User: The target is a DUF551 domain-containing protein.

Target sequence: MTVINPIGYIKPERDPSGYWVHPDVPCLESNQEIEQWCDENNLECQAVYCQSDIDNFHPLWFSYFEEGDTNISAWEPTKPDGDGWFIAWIADNEDGPICMWVRPKNL

Starting minibinder: QLTPADLAELAQVDPEEFMEEYKNPKGDGAGLLNPGGADRDPDSPIAIRWRERRQRRARIFRYLEEQRALAAQ

Here is the predicted structure of the unmutated complex.
Amino acid sequence: MTVINPIGYIKPERDPSGYWVHPDVPCLESNQEIEQWCDENNLECQAVYCQSDIDNFHPLWFSYFEEGDTNISAWEPTKPDGDGWFIAWIADNEDGPICMWVRPKNL
Amino acid sequence: QLTPADLAELAQVDPEEFMEEYKNPKGDGAGLLNPGGADRDPDSPIAIRWRERRQRRARIFRYLEEQRALAAQ
């Protein structure tokens, strides 16, 4: 089965506040759109929320969550287990920062 | 220090469920993928709403965590 056109790895060029979106990722505004995009591009997608990823003493608990400073450059999202993962985006949402990891299915 | 709005929200939640969901969000995570910074105007109505919500939830979580820690002593 031929994999159709997954997006490729690009080294994240996070902005000064630590956000980044891969240039080949289109505008995606809901979980349904994200799931559809992953399926259409034959990608395995795994979201990592900052709250789930940082330890209890991480300074972002104070600066981001309590004080509302949007700078998340101190967060280094944890890569999921397995080979081939790369970041599709590091973005904000209403619950907190999220990193979407992707990799081609069936590799 | 919980505000009156914090206390109102605290009265409406199951503490254990709140603490678990706060650390493991399952909501719609997609909302602002486009603005690798562009929609992060800190004075926009959505940015203000999100910041206030996150700050309130952080205060509630810390309070509940402290109560749990005190109960374990």
């Amino acid at each position: 089965m031929t994999v159709i056109n997954p997006i490729g790895y690009i080294k994240p060029e996070r902005d000064p506040s630590g956000y980044w979106v891969h240039p080949d990722v289109p505008c995606l505004e809901s979980n349904q759109e994200i799931e559809q995009w992953c399926d259409e591009n034959n990608l395995e997608c795994q979201a990592v929320y900052c709250q789930s990823d940082i330890d209890n003493f991480h300074p972002l608990w104070f600066s981001y969550f309590e004080e509302g400073d949007t700078n998340i450059s101190a967060w280094e999202p944890t890569k999921p287990d397995g080979d081939g993962w790369f970041i599709a985006w590091i973005a904000d949402n209403e619950d907190g920062p999220i990193c979407m990891w992707v990799r081609p299915k069936n590799l | 220090q919980l505000t009156p709005a914090d206390l109102a929200e605290l009265a409406q939640v199951d503490p254990e469920e709140f603490m678990e969901e706060y650390k493991n969000p399952k909501g719609d995570g997609a909302g602002l993928l486009n603005p690798g910074g562009a929609d992060r105007d800190p004075d926009s109505p959505i940015a203000i709403r999100w910041r206030e919500r996150r700050q309130r939830r952080a205060r509630i979580f810390r309070y509940l965590e402290e109560q749990r820690a005190l109960a374990a002593q």

All structures and binding effects here are computed, not measured.

Assume P25K were introduced into the binder. Is binding predicted to drop?

Advisor: No, it's predicted to stay about level. Loop residue Pro25 rests against target Tyr49 and Gln51. Lysine keeps Tyr49 and adds a salt bridge to target Asp95, but hydrogen bonds to target Asn93 and Glu94 disappear elsewhere, perhaps cancelling the gain. The starting design remains the current lead.

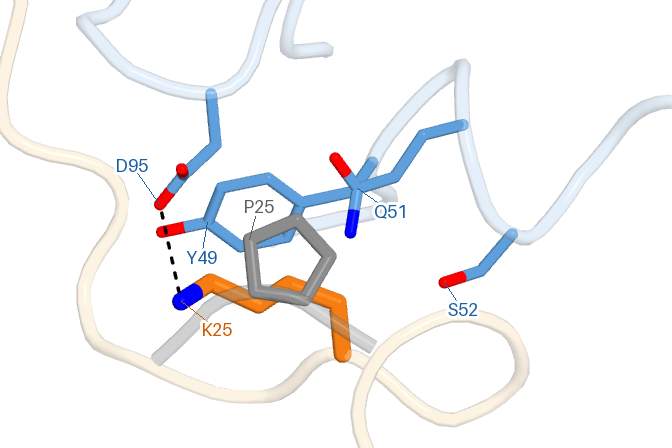
P25K beside target Tyr49, Gln51, Ser52 and Asp95, with the old side chain gray, the new orange and the target blue. Each close-up shows one of several predicted models, with close polar atoms joined by dashes; the discussion ignores those that don't recur across predictions.

User: Is Y22S/R40E/E65V harmful or helpful?

Advisor: Harmful, the predictions suggest. Small Ser22, in the binder's second helix, hardly reaches target Trp61, which tyrosine lay against. Reversing the charge at binder position 40 removes a salt bridge to target Asp15, while position 65 stays peripheral. Either loss could matter.

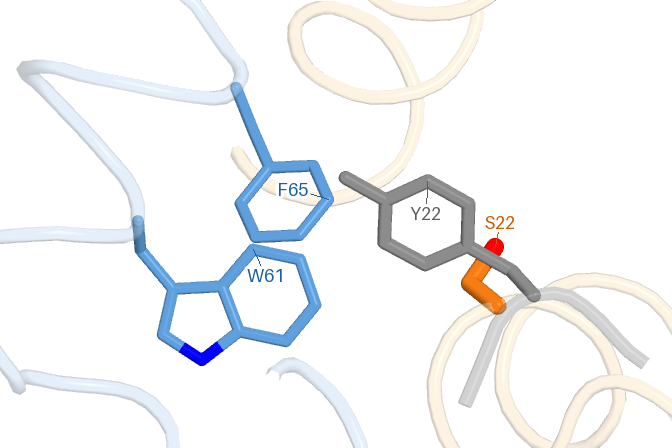
Y22S with target Trp61 and Phe65.

User: In the model, does G29I/G36P/W50H tighten or loosen the complex?

Advisor: It tightens the modelled complex, and this mutant becomes the current lead. Binder Gly29 offered only a backbone hydrogen bond to target Asn93. Ile29 bonds to target Asn31 instead and nestles against Ile34, Ala47, Tyr49 and Ile98. Binder Pro36 makes no lasting contact, and His50 keeps only target Glu94. Covering that hydrophobic patch is the likeliest benefit, though no mutation is isolated.

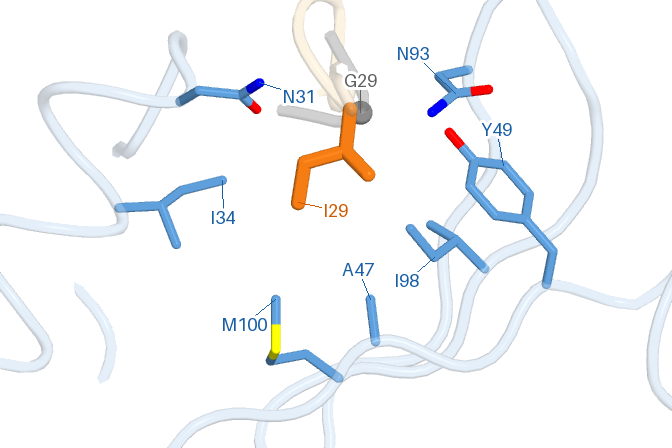
G29I among target Asn31, Ile34, Ala47, Tyr49 and Ile98.

User: Assume N34M/H50V were introduced. Is binding predicted to drop?

Advisor: Yes, it's predicted to drop sharply. The binder's Asn34 touches target Cys27 and hydrogen-bonds to the Leu28 backbone; methionine does neither. Binder Val50 still meets target Glu94, so the lost loop contacts look more suspect.

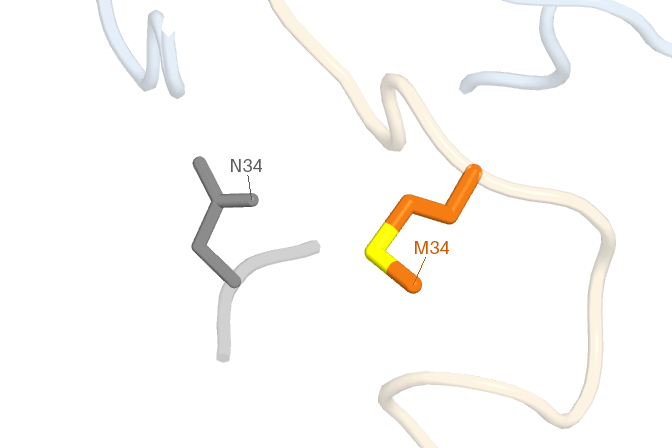
N34M, with the old binder overlaid on the new pose and no target residue near enough to draw.

User: Is Y22F/P25D harmful or helpful?

Advisor: Harmful, according to the model. Binder Phe22 keeps target Trp61, but Asp25 trades proline's packing against target Tyr49, Gln51 and Asp95 for hydrogen bonds to Ser52. Binder Lys23 also loses target Asn56 and Trp61. A carboxylate near the target's Asp95 may be unwelcome.

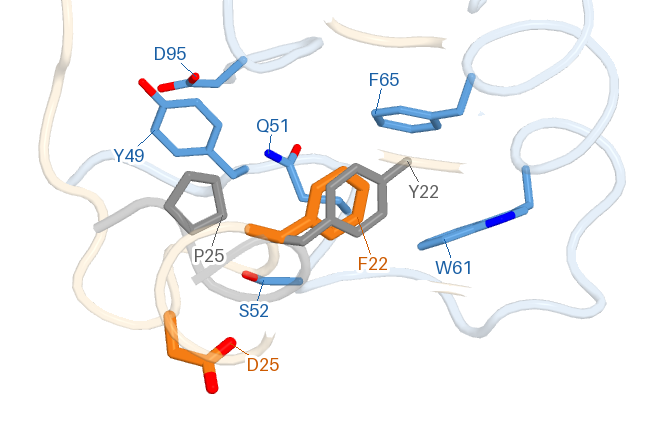
Y22F/P25D near target Tyr49, Ser52, Trp61 and Asp95.

User: Does Y22F/I29P/Q55R tighten or loosen the modelled complex?

Advisor: It loosens it greatly. Binder Pro29 touches only target Asn31, abandoning the hydrophobic patch, and it has no backbone NH to donate. Binder Phe22 keeps target Trp61 and Arg55 keeps its bond to target Glu66, which makes proline the probable cause.

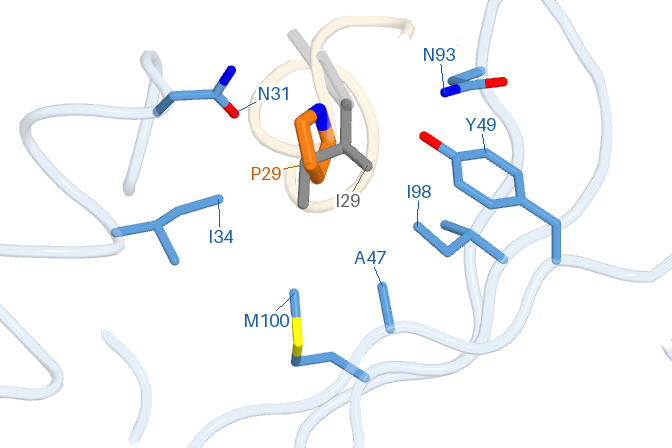
I29P with target Asn31, Ile34, Ala47 and Ile98.

User: Assume R54Q alone. Is binding predicted to drop?

Advisor: Yes, it's predicted to drop. Arg54, on the binder's third helix, forms a salt bridge with target Asp92, hydrogen-bonds to Tyr64 and the Asn93 backbone, and lies against Glu94 and Asp95. Glutamine manages one bond, to the Glu94 backbone. This acidic site seems to need arginine's reach and charge.

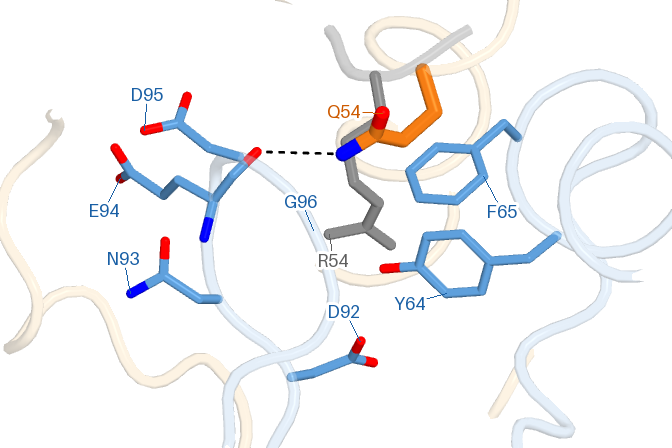
R54Q facing target Tyr64, Asp92, Asn93, Glu94 and Asp95.

User: Is D28N harmful or helpful?

Advisor: Helpful, by prediction, and it joins the current lead. The binder's Asp28 bonded to target Asn31. Asn28 instead makes backbone hydrogen bonds to target Tyr49 and Asn93, while binder Gly27 picks up Asn31. Shedding a negative charge near the target's Glu94 and Asp95 may let the loop settle.

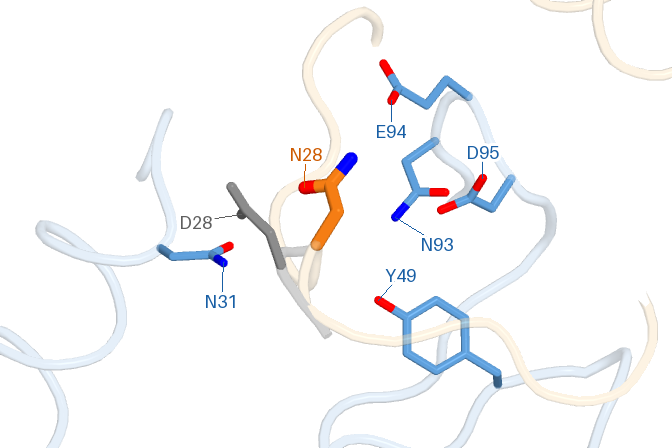
D28N with target Asn31, Tyr49, Asn93, Glu94 and Asp95.

User: In the model, does L33Y/D39N/A58M tighten or loosen the complex?

Advisor: The modelled complex is much looser. Binder Tyr33 meets target Asp92, where leucine had no persistent contact, and position 39 stays unengaged. On the third helix, Met58 reaches target Trp61 and Phe65, whereas alanine touched Phe65 and Glu66. Binder Tyr22 and Arg40 lose hydrogen bonds, but the blame can't be assigned from this mutant.

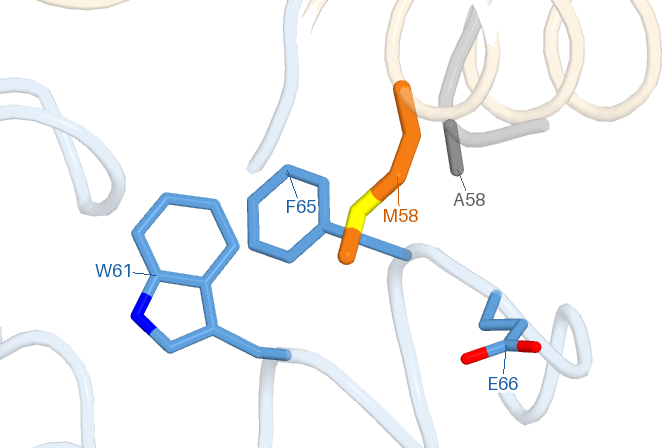
A58M against target Trp61, Phe65 and Glu66.

User: Assume G27P/P36Q/R53Y were introduced. Is binding predicted to drop?

Advisor: Yes, it's predicted to fall steeply. Binder Pro27 retains the bond to target Asn31. However, Gln36 loses the contacts proline makes in the current lead with target Leu28 and Trp89, and neutral Tyr53 forfeits arginine's salt bridge to target Asp95. Both losses may contribute.

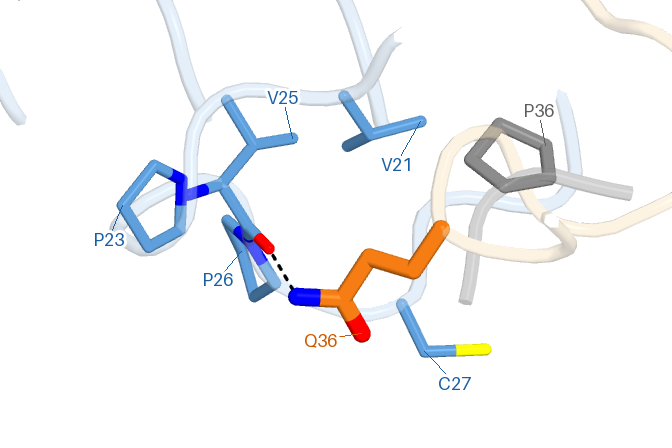
P36Q near target Val21, Val25, Pro26 and Cys27, with the old binder overlaid on the new pose.

User: Is P35D/R53Q/R62N harmful or helpful?

Advisor: Very harmful, the model indicates. Binder Asp35 gives up proline's packing on target Cys27 and Glu29. Replacing the two arginines removes salt bridges to target Asp95 and Glu66, although Asn62 hydrogen-bonds to Trp61 and Glu66. Losing positive charge probably suits this acidic surface poorly.

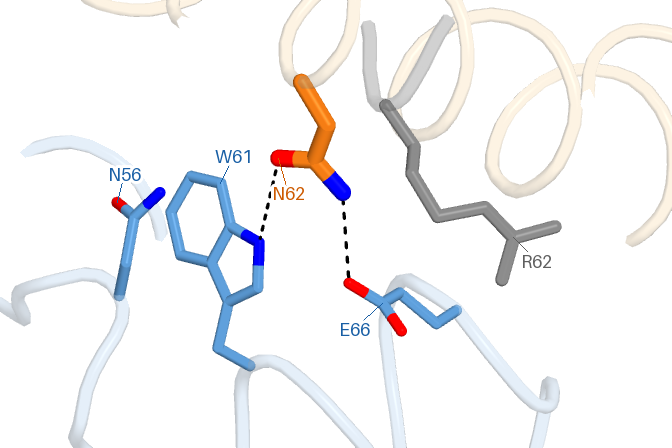
R62N with target Asn56, Trp61 and Glu66.

User: Does L32K/G37L/A58T tighten or loosen the predicted complex?

Advisor: It loosens it substantially. Binder Lys32 only grazes target Asp92, Leu37 loses glycine's faint contacts, and Thr58 keeps target Phe65 but not Glu66. Binder Ile29 also slips from target Asn31 and Ala47, so the loop may be distorted.

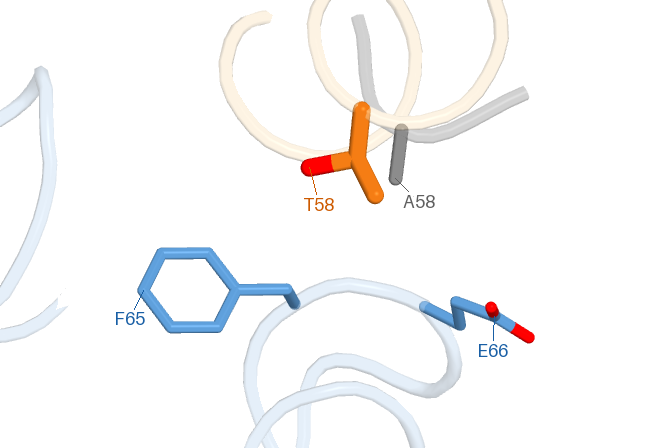
A58T beside target Phe65 and Glu66.

User: Assume Y22L were introduced. Is binding predicted to drop?

Advisor: Yes, it's predicted to weaken. Like tyrosine, leucine touches target Trp61 and bonds through its backbone to Gln51. Binder Ile29 loses target Met100 while Lys23 gains hydrogen bonds, so the contacts don't clearly explain the decline.

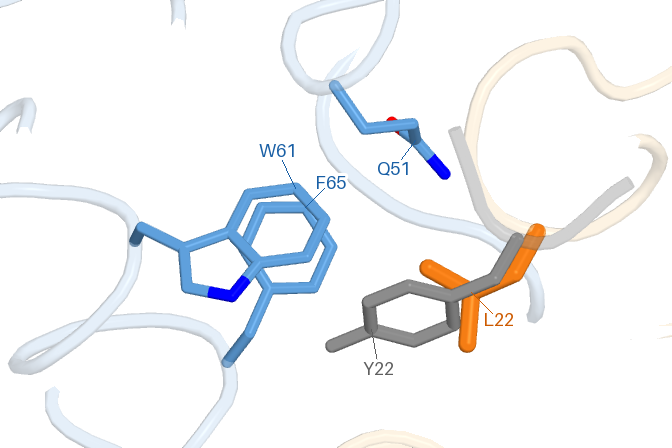
Y22L with target Gln51, Trp61 and Phe65.

User: Is L33Y/A58M harmful or helpful?

Advisor: Harmful in the model, though less so than with D39N included. Binder Met58 again lies on target Trp61 and Phe65, and Tyr33 just brushes target Asp92. Binder Tyr22 and Arg40 again lose their bonds to target Gln51 and Tyr19.

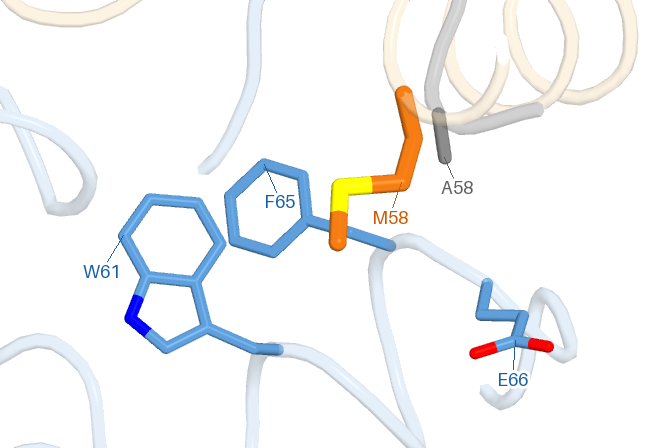
A58M next to target Trp61, Phe65 and Glu66.

User: Does L33Y alone tighten or loosen the modelled complex?

Advisor: It loosens it greatly. Tyrosine presses on target Asp92, and the same two hydrogen bonds vanish, suggesting that the bulky ring shifts the binder. L33Y is thus enough for a large predicted loss, which A58M softened in the double mutant.

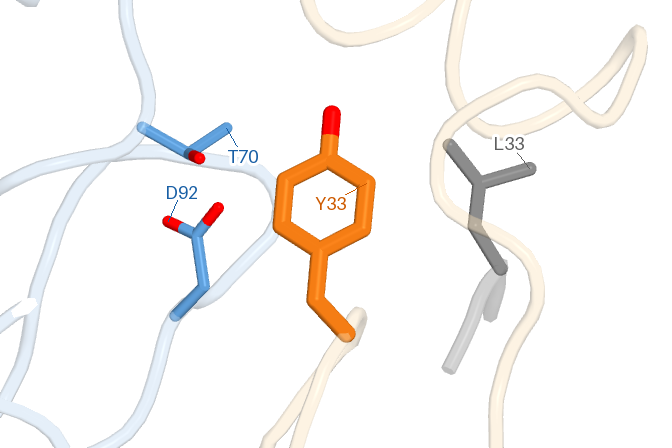
L33Y near target Thr70 and Asp92, with the old binder overlaid on the new pose.

User: Assume A30S/P36V/R54S were introduced. Is binding predicted to drop?

Advisor: Yes, it's predicted to drop severely, with no reliable placement of the binder from which to read new contacts. In the current lead, Ala30 bonds to target Asn31 and Asn93, Pro36 meets target Trp89, and Arg54 engages the acidic site. Several supports are probably lost together.

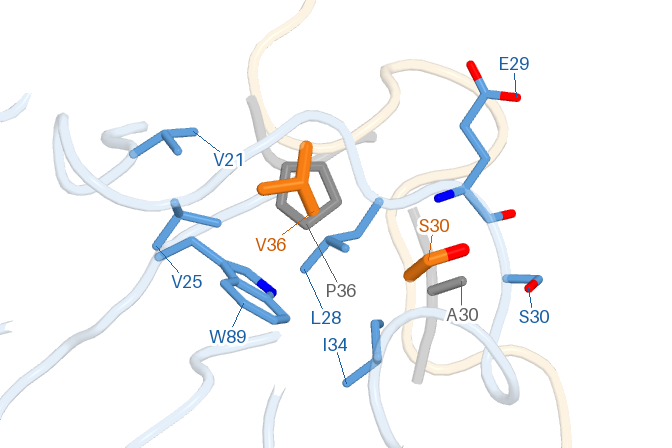
A30S/P36V with target Leu28, Ser30, Ile34 and Trp89.

User: Is Y22L/A58M harmful or helpful?

Advisor: Helpful, the predictions say, and it becomes the current lead. Binder Leu22 now only skims target Gln51 and Trp61, while Met58 spreads across Trp61, Phe65 and Glu66. Since Y22L alone fared worse, adding methionine makes the difference. Leucine may leave it room on the aromatic surface, but A58M alone is untested.

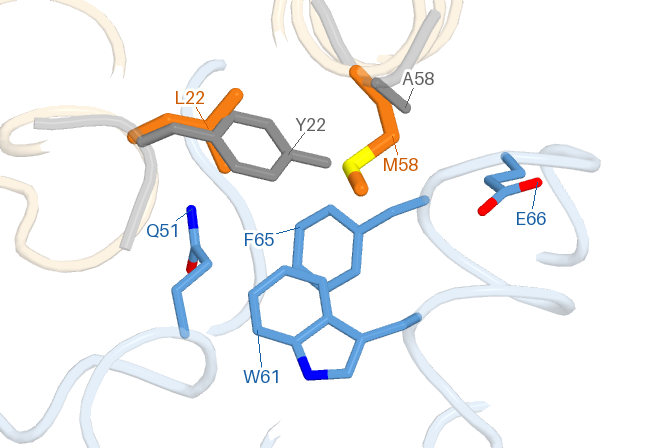
Y22L/A58M around target Gln51, Trp61, Phe65 and Glu66.

User: Which design is best overall?

Advisor: That last mutant, which carries Y22L/D28N/G29I/G36P/W50H/A58M and is predicted to bind far better than the start.

Final sequence: QLTPADLAELAQVDPEEFMEELKNPKGNIAGLLNPPGADRDPDSPIAIRHRERRQRRMRIFRYLEEQRALAAQ

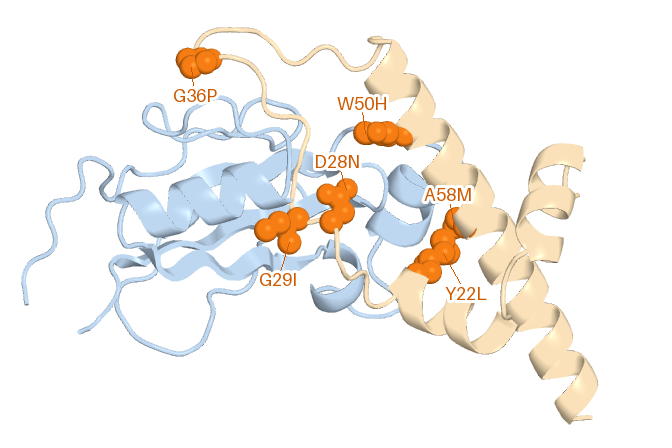
The final complex, with the target pale blue, the binder pale orange and the changed side chains as orange spheres.

User: What does this target want from a binder?

Advisor: The predictions favor hydrophobic side chains on two patches: binder Ile29 against target Ile34, Ala47, Ile98 and Met100, and binder Met58, paired with Leu22, against target Trp61 and Phe65. They favor neutral asparagine over aspartate at binder position 28, within a loop whose backbone bonds to target Asn31, Tyr49 and Asn93.

They also favor arginines on the third helix, facing the target's Asp92, Asp95 and Glu66. The evidence is clearest for Arg54, since Arg53 and Arg62 changed only alongside other mutations.

The model disfavors tyrosine at binder position 33 and Y22L on its own. Less certainly, it argues against proline at 29, acidic residues at 25, 35 and 40, and replacing Pro36.